The target was 2-aminomuconate deaminase from Actinomycetes.

Target sequence: MSKRWNPGTVAGPVGRYSHLAQIPADHELVVVAGQIGARPDGTLAGPDAEAQTREALANIERLLAAAGAGPEHLVKVFSMVAGTEHLAGFRAASGDVLSRWFPESDWPPQSLIVVSALAKPELAVEIEAMAAVPR

Starting nanobody (VHH), numbered sequentially along the chain: EVQLVESGGGLVQPGGSLRLSCAASGFTFDDYAMSWVRQAPGKGLEWVATISAKSRYIDYVDSVKGRFTISRDNAKKSLYLQMNSLRAEDTAVYYCAKPSVRRGDFDSRGQGTLVTVSS

Folding the sequences together gives this model.
Amino acid sequence: MSKRWNPGTVAGPVGRYSHLAQIPADHELVVVAGQIGARPDGTLAGPDAEAQTREALANIERLLAAAGAGPEHLVKVFSMVAGTEHLAGFRAASGDVLSRWFPESDWPPQSLIVVSALAKPELAVEIEAMAAVPR
Amino acid sequence: EVQLVESGGGLVQPGGSLRLSCAASGFTFDDYAMSWVRQAPGKGLEWVATISAKSRYIDYVDSVKGRFTISRDNAKKSLYLQMNSLRAEDTAVYYCAKPSVRRGDFDSRGQGTLVTVSS
């Protein structure tokens, strides 16, 4: 299982993430393509970032399960939000999901950026991930 | 070598309950998600439930939601399936399964345990 920690040589985390995650030698890297807030049937979960974030993270959960993994195997999350107006909805949904996924506050490293747009104007969020899965 | 040994099956009336167990050895059980799958007579394998390595993700096939509970004890290297409100359609051989992400590896599973739900 991947170790996560925060060296004292930099400022402490300001959110739900750790500075470092170690991938054990007996694990394989699984890369998860960016997920939008689309349900399995292809329909968008809703117009707002809260609904789209919950569904994007559910898609990551489904893809991890298909690889024989769960959220505890995450070693990196990278989130893109289309416009600052969507940050509140993104933070509400991601806060709820990450608290359920990491009850011991053992968050993987994360990046969050705000972009002017995603591939289509109705898309509010896109989230990609990496996991370390035992061989 | 990976070994998975299922137990706890039997004959039960509709509406009854059974608890299945799976003893695991030969791998780092605590690092793997685990699943239950079943095979009804004359049918293919059906996925029933999955639990992640630290129980942070759990899911079920729709037909058993609210009736079945998957759990694990990592200290005992054991996987469980509590089956309540059993129906005739739940009659099957039940297997616990270990996933593999490596190309060329098969999903490991045991010999199974038979559950028969009959009046």
């Amino acid at each position: 299982m991947s170790k996560r920690w925060n060296p004292g040589t930099v400022a402490g985390p300001v959110g739900r993430y750790s500075h470092l995650a170690q991938i054990p030698a007996d694990h394989e890297l699984v890369v998860v393509a960016g997920q939008i807030g689309a349900r399995p049937d292809g329909t968008l979960a809703g117009p707002d970032a809260e609904a789209q974030t919950r569904e994007a993270l559910a898609n990551i959960e489904r893809l991890l399960a298909a690889a024989g993994a769960g959220p505890e195997h995450l070693v990196k999350v990278f989130s893109m939000v289309a416009g600052t107006e969507h940050l509140a909805g993104f933070r509400a949904a991601s806060g709820d999901v990450l608290s359920r996924w990491f009850p011991e506050s053992d968050w993987p490293p994360q990046s969050l950026i705000v972009v002017s747009a995603l591939a289509k104007p109705e898309l509010a969020v896109e989230i990609e991930a990496m996991a370390a899965v035992p061989r | 070598e990976v070994q998975l040994v299922e137990s706890g099956g039997g004959l039960v009336q509709p509406g009854g309950s059974l608890r299945l167990s799976c003893a695991a050895s030969g791998f780092t059980f605590d690092d793997y998600a685990m699943s239950w799958v079943r095979q009804a007579p004359g049918k293919g394998l059906e996925w029933v439930a999955t639990i992640s390595a630290k129980s942070r993700y759990i899911d079920y096939v729709d037909s058993v939601k609210g009736r079945f509970t998957i759990s694990r004890d990592n200290a005992k290297k054991s996987l469980y399936l509590q089956m309540n409100s059993l129906r005739a359609e739940d009659t099957a051989v039940y297997y616990c399964a270990k996933p593999s992400v490596r190309r060329g590896d098969f999903d490991s599973r045991g010999q199974g345990t038979l559950v028969t739900v009959s009046s």

The structures described here and the direction of every change in binding were predicted by computation, and none was checked by experiment.

The first variant, D31W in CDR1 of the binder, was disfavored by the calculation. The aspartate had hydrogen-bonded to the backbone of target M1 and rested against target P134, while its own backbone bonded to target H73. Tryptophan removed a negative charge lying close to target D26, but the variant could not be placed reliably on the target. A small hydrogen-bond acceptor was probably worth more here than relief from charge repulsion, and the starting sequence remained the working design.

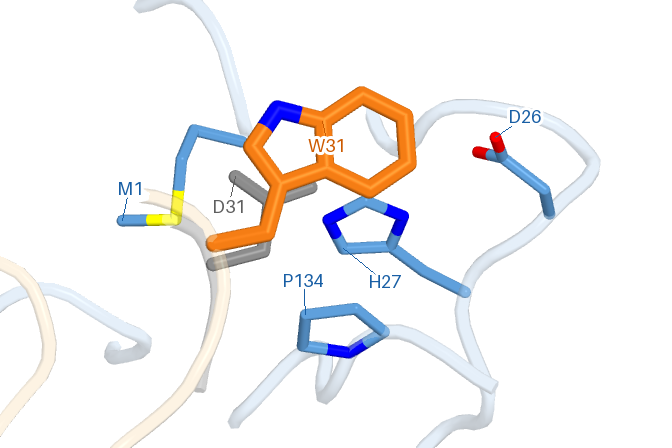
D31W is shown with the old side chain in gray, the new one in orange, and target residues M1, D26, H27 and P134 in blue. Dashes in these pictures mark polar contacts in a single prediction; a bond that most other predictions lack is treated as absent in the text.

Changing V101W and R102E together in CDR3 was expected to reduce affinity greatly. V101 had made a nonpolar contact with target V133, and R102 had formed a salt bridge with target E28, although it also lay near the positive R135. No dependable model of the new complex emerged. The bulky indole may have been crowded, and the glutamate may have been repelled by E28, but the two effects could not be separated.

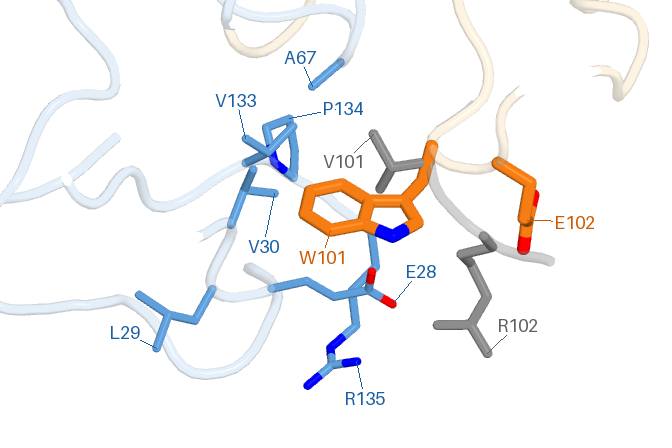
V101W and R102E are laid onto the earlier design's pose, near target E28, V30, V133 and R135.

R102G alone was also strongly disfavored by the calculation, and its binding geometry was uncertain. Glycine could neither repel target R135 nor replace the salt bridge to target E28. Losing that bridge could account for both results at this position, although the flexibility of glycine may also have loosened CDR3.

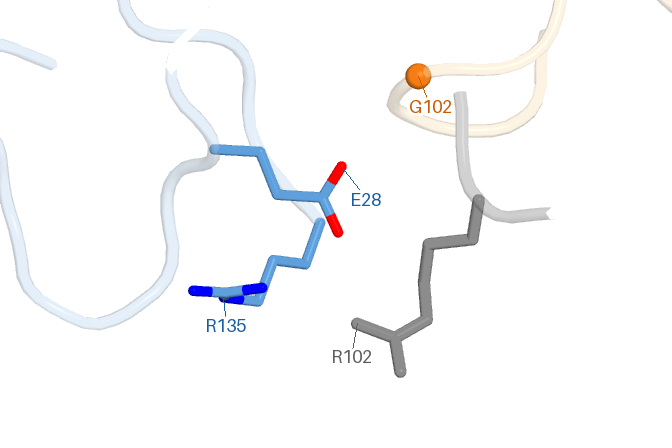
R102G is superimposed on the earlier design's pose, beside target E28 and R135.

The next variant combined Y32W in CDR1 with R56Y in CDR2 and was expected to reduce affinity. Y32 had lain against target P134. R56 had touched target E72 and P103 and formed salt bridges with E104 and D106, despite the like charge of target R4 nearby. Tyrosine could not preserve that charge pairing, but with two changes and no trustworthy structure, neither could be assigned the loss.

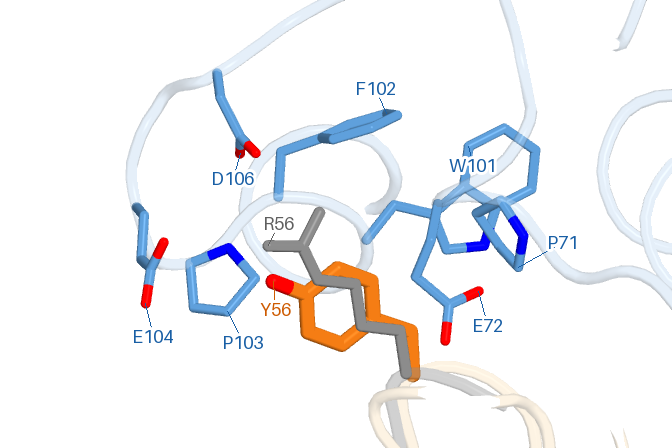
R56Y is shown among target P71, E72, W101, F102, P103, E104 and D106.

The calculation strongly disfavored Y32L. This CDR1 change exchanged the ring that had met target P134 for a branched aliphatic side chain, whose contacts could not be established. Aromatic faces often stack well against proline, so leucine may have lacked the necessary flat surface. The earlier tryptophan, tested only alongside another change, left open whether a different ring could serve.

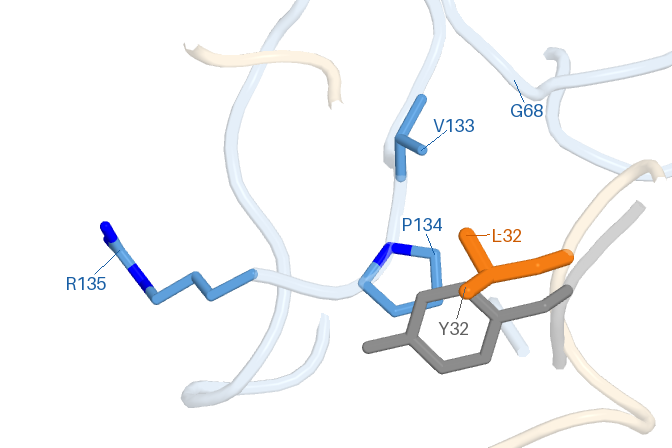
Y32L is shown with target G68, V133, P134 and R135.

S52T, in CDR2, was expected to reduce affinity sharply. The serine hydroxyl had hydrogen-bonded to target E72, which also engaged the backbone of binder A53 and K54. Threonine retained a hydroxyl and added only a methyl group, yet the variant had no well-defined position on the target. The loop probably fitted too closely around E72 to accept a branched side chain easily.

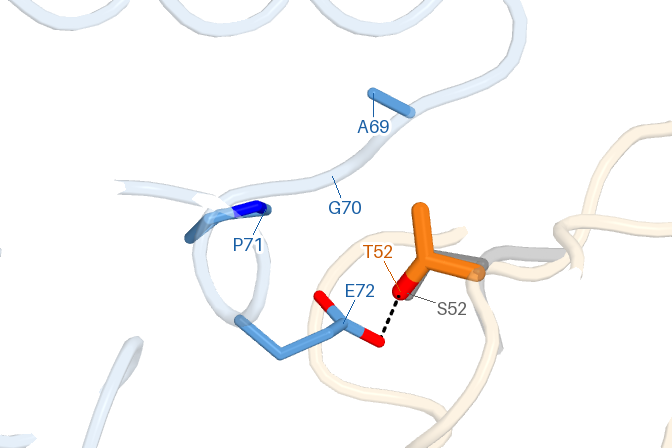
S52T is shown beside target A69, G70, P71 and E72.

A large reduction in affinity was likewise expected for R56N. Asparagine, being short and neutral, could not reproduce the salt bridges from CDR2 to target E104 and D106, and it offered less surface to target E72 and P103. The new arrangement was unresolved, but the result suggested that the reach and charge of arginine outweighed any repulsion from target R4.

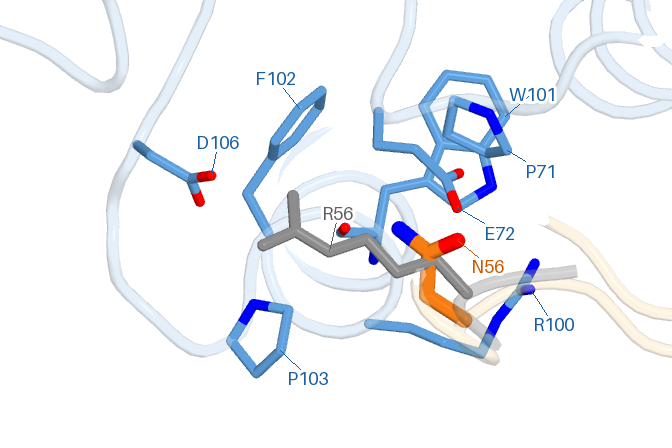
R56N is laid onto the earlier design's pose, with target residues including E72, P103 and D106.

Y57G was disfavored by the calculation. This CDR2 tyrosine had covered E61, A65 and P71 on a helical part of the target, and glycine left no side chain to do so. The model of the variant was unreliable, but lost packing was a plausible cause.

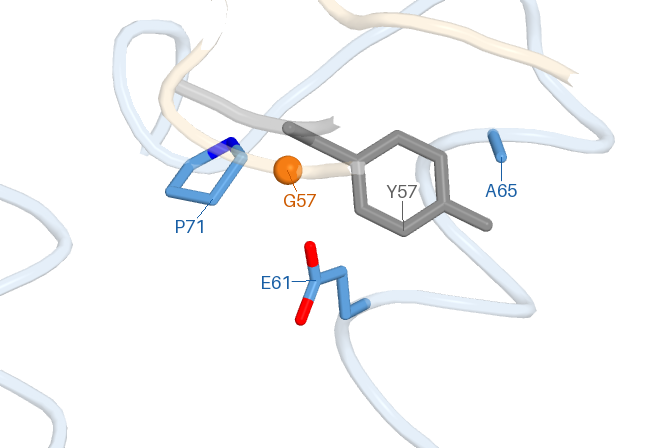
Y57G is shown against target E61, A65 and P71.

Pairing S52I in CDR2 with P99G in CDR3 was expected to reduce affinity substantially. Isoleucine lacked the hydroxyl that had bonded to target E72, while glycine gave up the rigid ring that had touched target G68. Either change could have been responsible, and no credible bound structure was obtained. The working design was still the starting sequence.

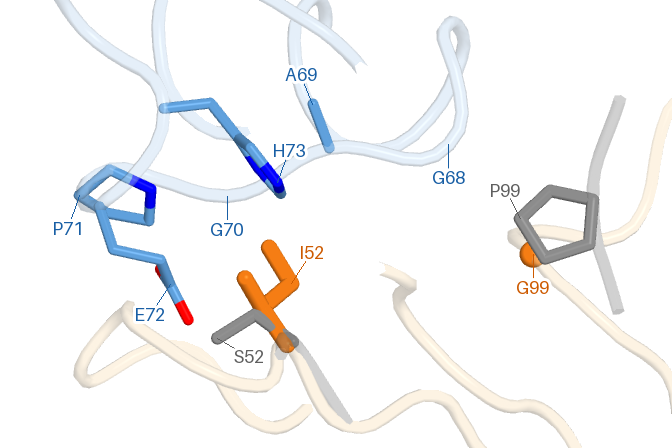
S52I and P99G are overlaid on the earlier design's pose, along target residues G68 through H73.

P99Y was favored by the calculation. Where proline had contacted only target G68, tyrosine lay against both A67 and G68 and hydrogen-bonded to the backbone of target A66. Small residues such as alanine and glycine leave the main chain accessible, which probably suited a flat ring tipped with a hydroxyl. Y99 was carried into the working design.

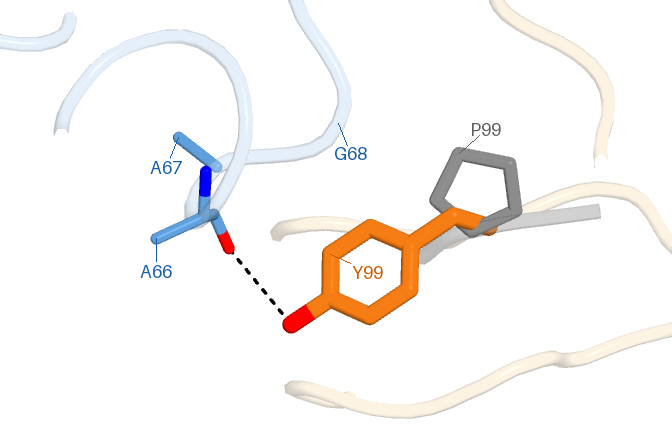
P99Y is shown with target A66, A67 and G68.

On this background, S52Y was strongly disfavored by the calculation. Serine had still been bonded to target E72, whereas the tyrosine variant could not be positioned with any certainty. Its hydroxyl sat at the end of a much larger side chain, presumably too far out to replace that of serine. As with threonine and isoleucine, limited room was a reasonable inference.

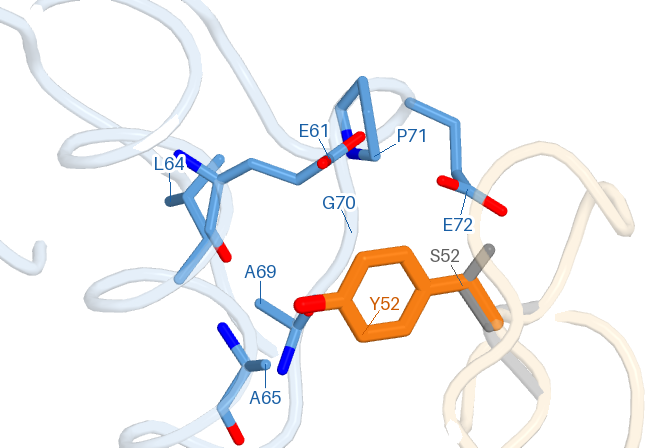
S52Y is laid onto the earlier design's pose, near target E61, L64, A65, P71 and E72.

A variant carrying both S52T and K54L in CDR2 was expected to reduce affinity. T52 kept the hydrogen bond to target E72 and pressed against target A69 and G70. L54 preserved the lysine's packing and backbone bond with E72 and also reached target M1. Elsewhere, binder A33 gained contact with target G68, but binder A53 no longer packed against E72, and R56 lost its salt bridge to target E104. The earlier S52T result made threonine the likelier cause, perhaps through a shift of the loop. The pair was not retained.

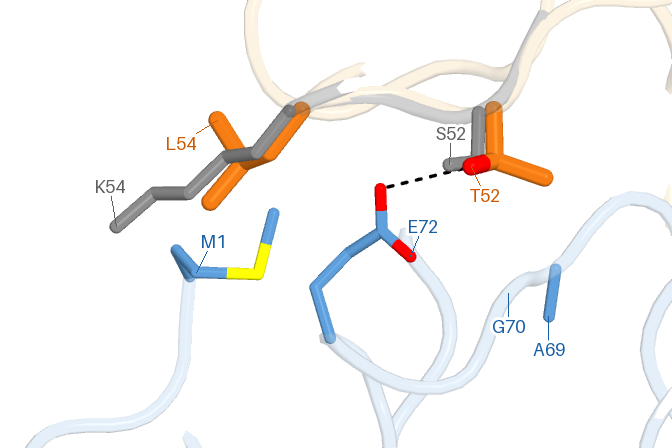
K54L and S52T are shown with target M1, A69, G70 and E72.

The calculation also disfavored S55H in CDR2. Serine and histidine alike only grazed target E72, so the contacts did not explain the difference. S55 stayed in the working design.

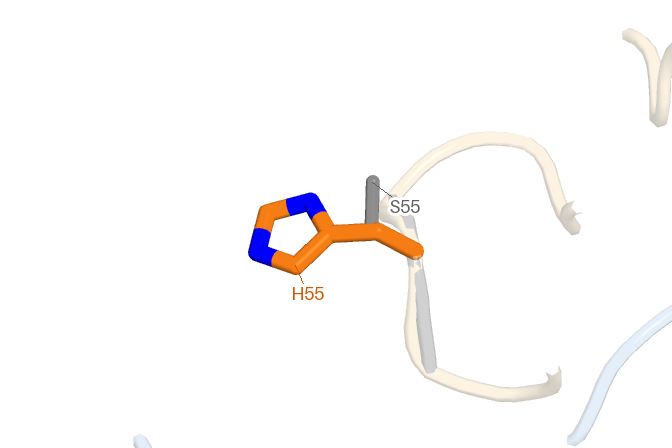
S55H is shown with no target residue close enough to be drawn.

K54L in CDR2, combined with V101I in CDR3, was expected to enhance affinity. Leucine again added contact with target M1 while keeping the packing and backbone hydrogen bond with E72, neither of which required a positive charge. Isoleucine, one carbon larger than valine, remained against target V133. Extra nonpolar surface may have compensated for the loss of the salt bridge between binder R56 and target E104, although neither change was tested alone. Both entered the working design.

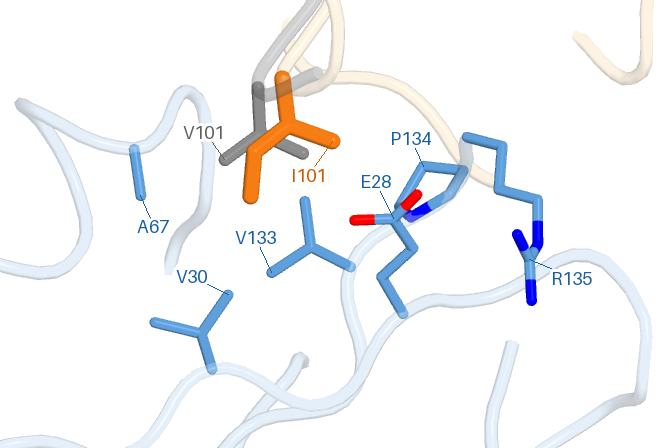
V101I is shown among target E28, V30, A67, V133, P134 and R135.

R56Y, now made on its own, was disfavored by the calculation. Arginine had lain along target P71, E72, F102 and P103 and formed a salt bridge with D106. Tyrosine kept that packing, extended it to target W101 and D106, and made a backbone hydrogen bond to E72, but its link to D106 became a hydrogen bond from an uncharged residue. Together with R56N, this suggested that positive charge mattered more here than breadth of contact, and R56 was kept.

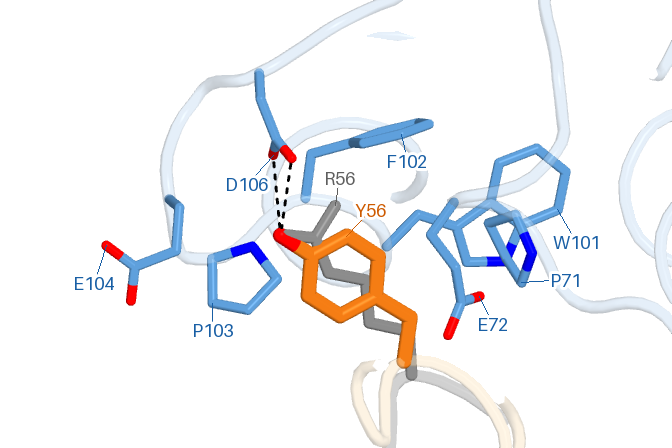
R56Y is shown beside target P71, E72, W101, F102, P103, E104 and D106.

A53N in CDR2 was expected to reduce affinity markedly. Like alanine, asparagine sat against target E72 and bonded to it through the backbone, so the contacts offered no explanation. A larger polar group may have been costly to accommodate without a hydrogen-bond partner of its own. The working design kept A53.

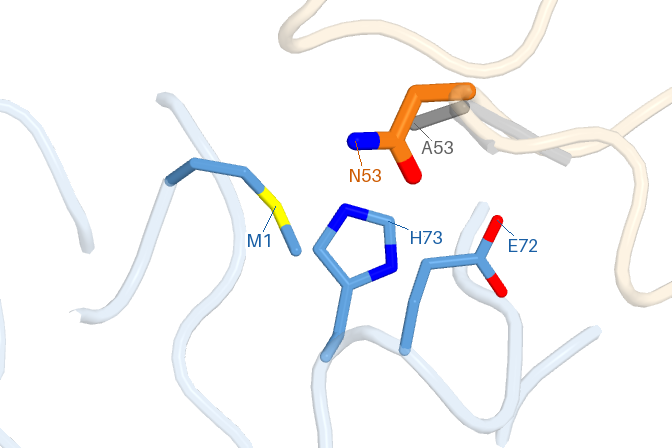
A53N is shown with target M1, E72 and H73.

The calculation favored A33T in CDR1. Alanine had scarcely reached target G68, whereas threonine rested against it and hydrogen-bonded to its backbone. Binder I101 also gained contact with target R135, while L54 lost its contact with target M1 and Y99 its hydrogen bond to target A66. The gains apparently outweighed these losses, with a short polar side chain suiting the accessible main chain at G68. T33 was carried forward.

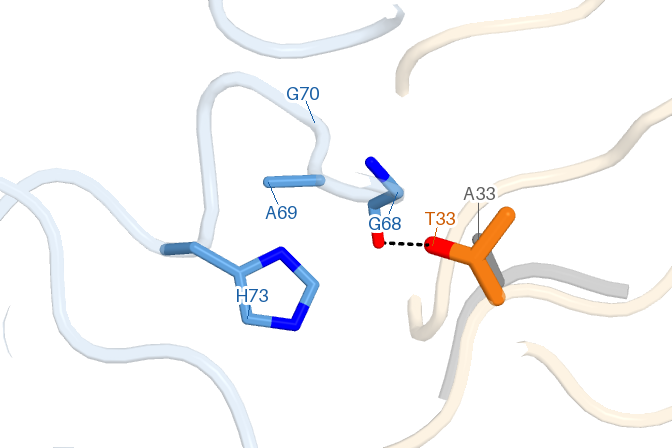
A33T is shown beside target G68, A69, G70 and H73.

The best design of the series contained A33T, K54L, P99Y and V101I. It was strongly favored by the calculation over the starting nanobody, and its interface was predicted with confidence.

Final sequence: EVQLVESGGGLVQPGGSLRLSCAASGFTFDDYTMSWVRQAPGKGLEWVATISALSRYIDYVDSVKGRFTISRDNAKKSLYLQMNSLRAEDTAVYYCAKYSIRRGDFDSRGQGTLVTVSS

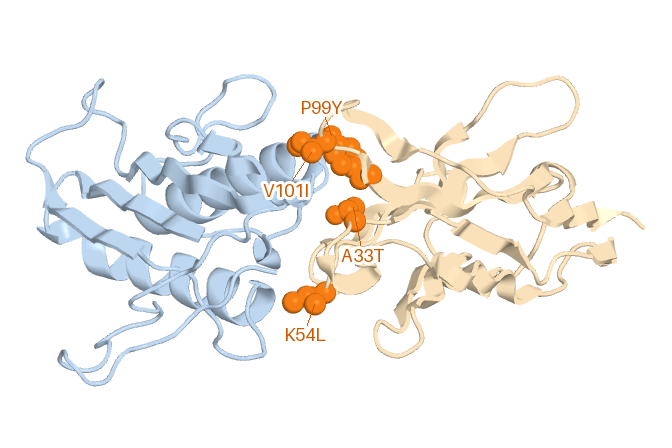
The final complex is shown with the target in pale blue, the binder in pale orange, and the side chains that differ from the start as orange spheres.

Taken together, the predictions favored a binder that held target E72 closely in CDR2, through the hydroxyl of S52 and the backbone of residues 53 and 54. Positions 52 and 53 did best with small side chains, whereas 54 accepted leucine. Beside them, the preferred residues were a positive R56 facing target D106 and an aromatic Y57 covering target E61 and A65. The target's small residues around G68 were best matched by a tyrosine ring at binder position 99 and a threonine at 33 that could bond to the main chain.

Near the target's termini, the predictions favored binder D31 for its bond to target M1, Y32 against target P134, and a moderately sized aliphatic residue at 101 against target V133. Binder R102 was strongly preferred to glycine in the starting design, where it paired with target E28, although it was not among the contacts of the final model. The changes to avoid, on these calculations, were added bulk at binder positions 31, 52 and 53, histidine at 55, removal of the rings at 32 and 57, and loss of positive charge at 56 or 102.